Antibody variants against an Rrf2 family transcriptional regulator

The surface this antibody covers, on an Rrf2 family transcriptional regulator from Caldisericota, combines a loop rich in charged residues with neighboring helices that offer both hydrophobic and polar side chains. All structures and binding effects described here are computed predictions, and none is a laboratory measurement.

Target sequence: MVITSLEGYALRALVYIALKENKKASVSEIAEKNGISFSYILRICSTLREKGILESNKGRKGGYTLKRDPSTISLLEVVKAVGKDSIEIKCDFGKNKAANCYNIDCMLMPEWKKIKIKFNNLMSDIKLSNFIQGGLNASPANKGC

Starting antibody Fv: VH: QVQLQESGPGLVKPSETLSLTCTVSGFSVSDYSWHWVRQAPGKGLEWLGVIDDQGETDYNTPFTSRLTISVDTSKNQFSLKLSSVTAADTAVYYCARSVLTTFDHWGQGTLVTVSS VL: EIVLTQSPDFQSVTPKEKVTITCRASQSVVDFLHWYQQKPDQSPKLLIKHADSLESGIPSRFSGSGSGTDFTLTINSLEAEDAATYYCQQGWKYPRTFGQGTKLEIK

A model of the two together, with the target as the first chain:
């Protein structure tokens, strides 16, 4: 699995909200301040709400807030919410796929499963609060990169 | 170069309305969040409320029925009104700017005494 | 409401000593914990922002640490001018709240 622009934008939106004075931001505000398309942020925020990471606020000015304490929201949870889960092990053999899968490389699938679990555990240990700390240490002028 | 200055009456009678204005220079009042904080003599700091750059307000729980914070962009000012005051409202009142949730600029403070 | 409890309430300290003041939050404030110095008849002055970042113009003998619920302000070599009351403040939720204050005096 690769951290793509989708996962990066999701983390950036979450950190942006956490850095706000009232901890609330609309889709338009997030998109404009971060230089990301409105439609992309709209999709990301809707998905994060469905997964219980954001909540939408009712009332005159609406917007999104964090639904949970950032120390309880893992990198794994964000990646799973907006992107693809985990490493995929691809066995790309042509007509001889059965012979190659009978090979010692194919017999390593139990170990590849263990590796996947280790990556998921690593991502589960990294919390949104870690990214918020990084954002607080950065100057406001650098936030647009 | 940023300066905040509180102004208003230093003496207010019980049951009347305390009214203060903070004049901002060096920045536009519409670009930041602006807060009122008070300190009773010999006591700690007490947050009263905020008006943000979108005009939204939030007030500390004991003050929700008595406190109004407003902004006048044409004068570059924001204001506090606290109704039905008692002697417990005697304090130094500060206006403050916030940036990333810090209070980085404060006014000098103005003492308001509630007394007959 | 997030309650901030400072310790100690008061400390009398010899110049050049190290001083440590703690602030404990009733729930996590992440890193949104700030420290202020207030001298008699003056407005509060921001010292440390976001737990550990020194405000511009503040002497390097001041430092901050912590995250979540437990935070510390340290003055590494106390000077006479550091006699003041120190407050922590959280910026994670409304209402904003302050600690009760810690008064430092020089002996």

Antibody residues are marked HC (heavy chain) or LC (light chain), and unmarked residues belong to the target. Numbering is sequential along each chain.

At the start, the target's E21 forms a salt bridge with LC R96 and a hydrogen bond with HC S98, while K24 pairs with HC E56. LC F32 and LC W92 lie against a patch that includes A18, L19, K23 and P70.

1. What does HC L100V do in CDR-H3? Result: It is predicted to weaken binding. The leucine hydrogen-bonds to E21 through its backbone, while the valine variant cannot be placed reliably on the target. Valine has the same backbone atoms, so its shorter reach or its branching near the main chain may be responsible. Leucine stays.

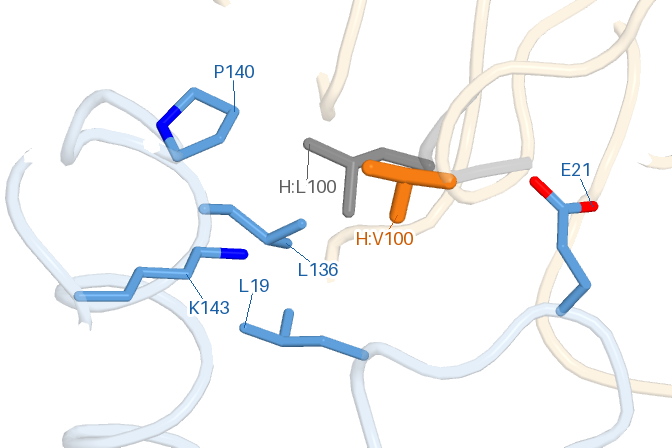
HC L100V is overlaid on the earlier pose near L19, E21 and L136, with the old side chain gray, the new one orange and target residues blue. Each close-up shows one of several predicted models, with close polar atoms joined by dashes; some don't hold up in repeat predictions, and the text doesn't count them.

2. How does LC G91S, in CDR-L3, compare with the start? Result: It is favored by the calculation and becomes the best design so far. The backbone hydrogen bond to K23 persists, and the differences appear elsewhere. HC H35 now touches and hydrogen-bonds to E21, HC L100 and HC T101 release that glutamate, and HC L100 settles against L19. Serine is less flexible than glycine and may shift how the neighboring loops meet the target.

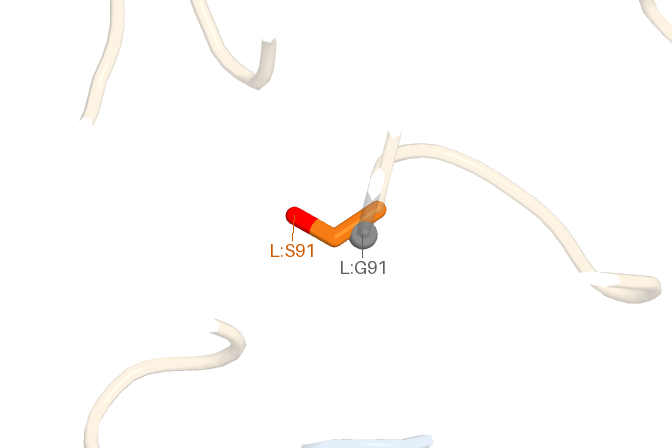
LC G91S is shown with no target residue near enough to draw.

3. What follows from HC D53S in CDR-H2? Result: This variant is inferior by the score and is set aside. The aspartate only grazes K20, and serine makes no lasting contact. A lost attraction between the acid and the lysine could contribute, though such a faint contact is thin evidence.

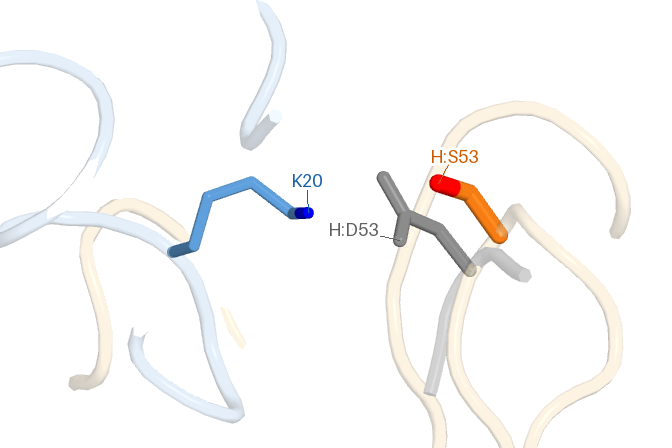
HC D53S is shown beside the target's K20.

4. How does the neighboring change HC D52T fare? Result: It is much less likely to bind, by the model, so aspartate is retained. The original side chain merely brushes N22, yet with threonine no dependable binding arrangement emerges. The contacts do not explain so large an effect.

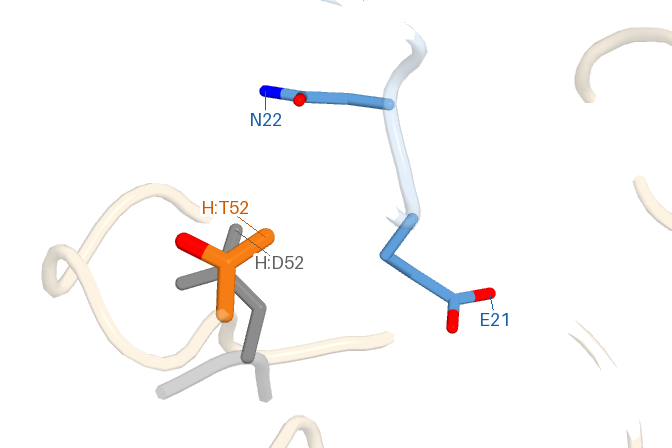
HC D52T appears with the target's E21 and N22.

5. What happens with HC S98M in CDR-H3? Result: The calculation strongly disfavors it, and serine stays. The small hydroxyl side chain hydrogen-bonds to E21, whereas the methionine variant has no trustworthy placement. Methionine cannot donate that bond and is probably too long for the space beside the glutamate.

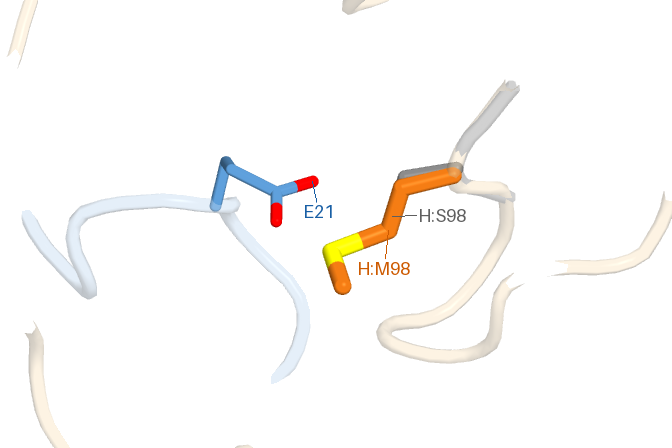
HC S98M is laid onto the earlier pose next to E21.

6. What is the effect of LC S53I in CDR-L2? Result: It is predicted to strengthen binding and is carried forward with LC G91S. Serine scarcely reaches Q133 and N137, but isoleucine rests against L136 and N137 on a target helix. HC Q54 also comes into contact with E29. The larger nonpolar side chain plausibly helps by shielding the target's leucine from water.

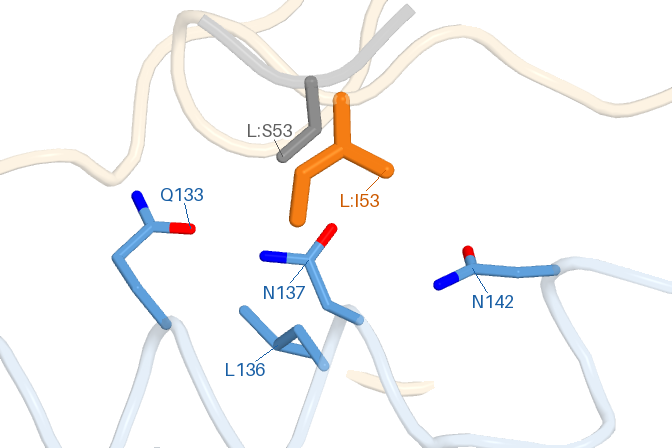
LC S53I is shown with Q133, L136 and N137 of the target.

7. How does the design respond to HC S33H in CDR-H1? Result: The variant is far inferior by the score and is dropped. Serine sits directly against E21, and with histidine the model cannot settle on a convincing complex. The likely difficulty is fitting a ring where a very small side chain already meets the target.

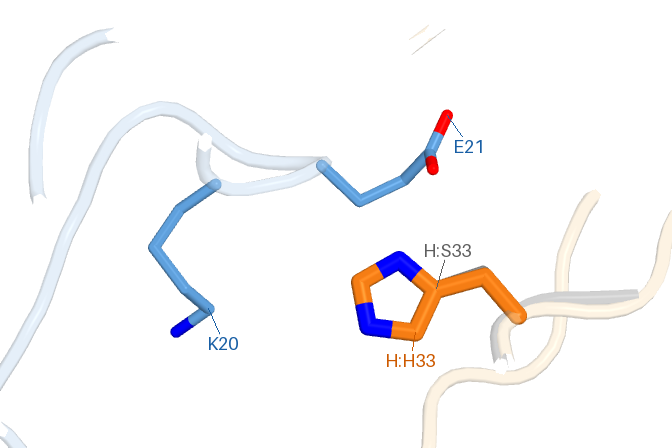
HC S33H is superimposed on the earlier pose near K20 and E21.

8. What comes of LC D31I in CDR-L1? Result: Predicted binding is essentially unchanged, and the change is not kept. Aspartate lies against Q133, and isoleucine touches both Q133 and I132, while HC Q54 loses contact with E29. The gain and loss may offset each other, or extra hydrophobic surface may be worth little here.

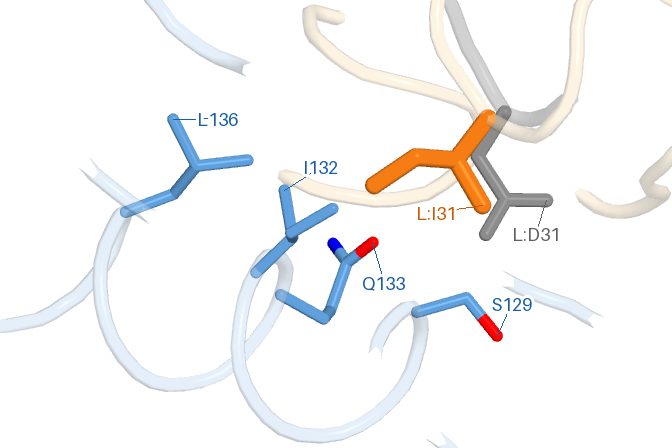
LC D31I appears alongside S129, I132, Q133 and L136.

9. Where does HC H35R, in CDR-H1, leave the design? Result: It is predicted to weaken binding greatly, so histidine remains. The histidine nestles against E21 and hydrogen-bonds to it, while the arginine variant yields no reliable complex. A positive charge might seem a natural partner for glutamate, but arginine is long, and LC R96 already supplies that charge. Crowding and repulsion are both plausible.

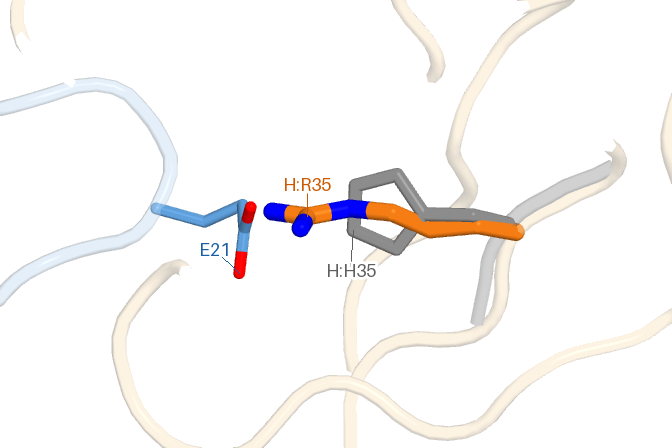
HC H35R is overlaid on the earlier pose beside E21.

10. What does HC T101S do in CDR-H3? Result: The model finds this variant less likely to bind, and threonine is kept. Threonine leans on L19, whereas serine gives up that contact and hydrogen-bonds to K23. The missing methyl group may help fill space or shape the loop, and a new hydrogen bond need not repay its loss.

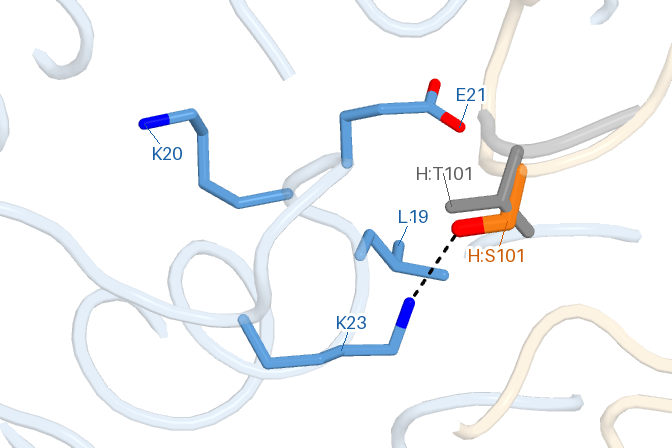
HC T101S is shown among L19, K20, E21 and K23.

11. How does LC D31T compare with the best design so far? Result: It is superior by the score and joins the changes carried forward. Where aspartate simply touches Q133, threonine hydrogen-bonds to it. LC F32 also gains contact with I132, although HC Q54 leaves E29 and HC T101 eases away from L19. Isoleucine removes the same charge without benefit, so the hydroxyl's bond is a likelier explanation than neutrality alone.

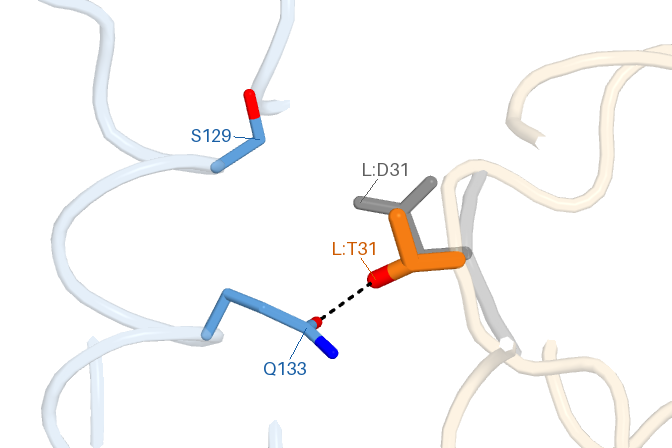
LC D31T appears with the target's S129 and Q133.

12. What follows from LC D52E in CDR-L2? Result: The calculation rates it about the same, and aspartate stays. Aspartate hydrogen-bonds to Q133, while the longer glutamate only skims Q133 and N137. This bond seems dispensable, perhaps because LC T31 also engages the glutamine.

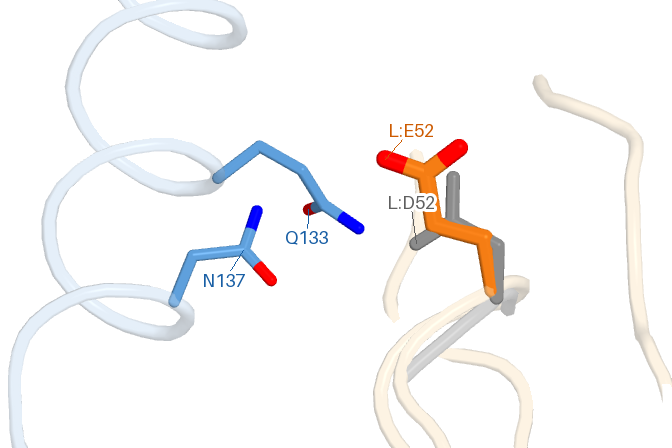
LC D52E is shown near Q133 and N137.

13. What happens with LC R96N in CDR-L3? Result: It is disfavored by the calculation and is not adopted. Arginine forms a salt bridge with E21 and a hydrogen bond to its backbone, despite lying near the positive K23. The shorter, neutral asparagine holds no steady contact, and HC H35 no longer fits closely against E21. A new salt bridge from HC D53 to K33 and renewed contact between HC Q54 and E29 apparently fail to compensate.

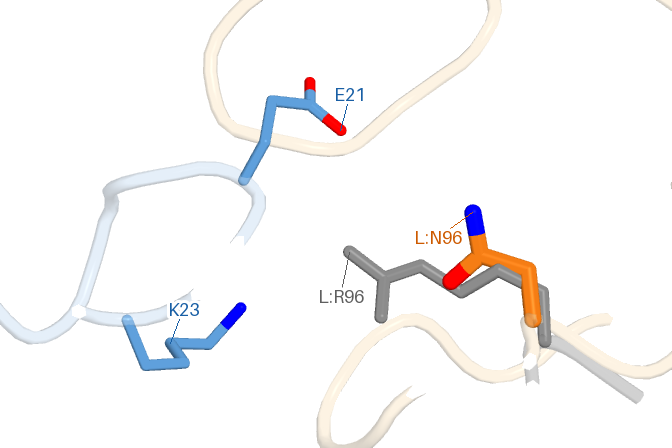
LC R96N appears beside the target's E21 and K23.

14. How does HC V99L fare in CDR-H3? Result: It is about equally likely to bind, by the model, and valine is retained. Neither side chain touches the target consistently, which may be why exchanging one hydrophobic residue for another matters little.

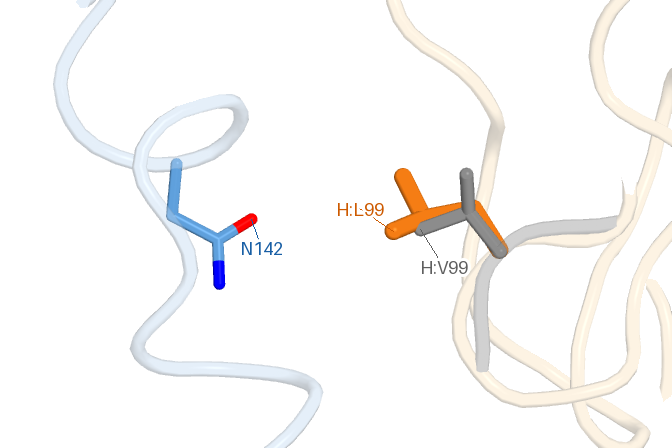
HC V99L is shown with the target's N142.

15. What is the effect of HC T101Y? Result: Binding is predicted to weaken sharply, and threonine stays. It makes only glancing contact with L19, K20, E21 and K23, and the tyrosine variant cannot be positioned with confidence. An aromatic ring probably overfills this space. Since the smaller serine also does worse, the position appears to suit threonine's size and shape.

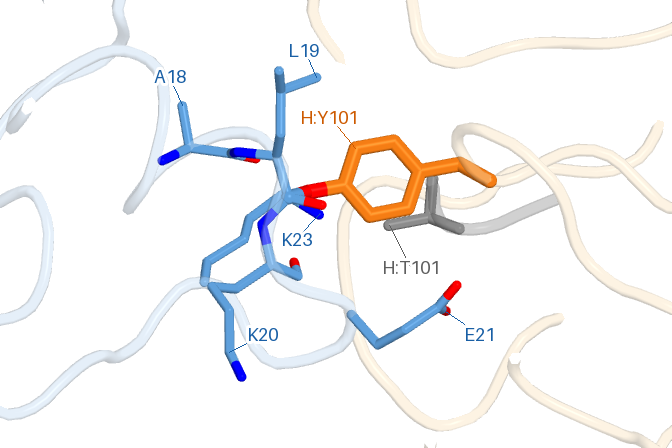
HC T101Y is laid onto the earlier pose among A18, L19, K20, E21 and K23.

The best design overall carries LC G91S, LC S53I and LC D31T, with the heavy chain unchanged. It is far superior to the start by the score, and its interface is predicted with moderate confidence.

Final sequence: VH: QVQLQESGPGLVKPSETLSLTCTVSGFSVSDYSWHWVRQAPGKGLEWLGVIDDQGETDYNTPFTSRLTISVDTSKNQFSLKLSSVTAADTAVYYCARSVLTTFDHWGQGTLVTVSS VL: EIVLTQSPDFQSVTPKEKVTITCRASQSVVTFLHWYQQKPDQSPKLLIKHADILESGIPSRFSGSGSGTDFTLTINSLEAEDAATYYCQQSWKYPRTFGQGTKLEIK

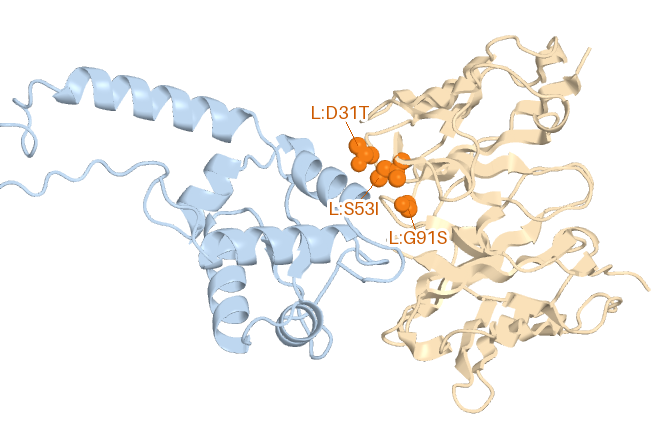
The whole final complex shows the target in pale blue, the antibody in pale orange and the side chains that differ from the start as orange spheres.

What does this target want from a binder? The predictions favor a close polar fit around E21: a salt bridge from LC R96, hydrogen bonds from HC H35 and HC S98, and a small neighbor in HC S33. Nearby, they prefer serine to glycine at LC 91. The modelled interface also pairs HC E56 with K24 and sets the aromatic LC F32, LC W92 and LC Y94 along the charged loop, though no variant tests these.

On the helix bearing Q133 and L136, the predictions favor a hydrogen-bonding threonine at LC 31 and a hydrophobic isoleucine at LC 53. They also favor keeping HC L100, HC T101, HC D52 and HC D53. They disfavor giving up the arginine that meets E21 and, more strongly, adding bulk around that glutamate at HC 33, HC 35, HC 98 or HC 101.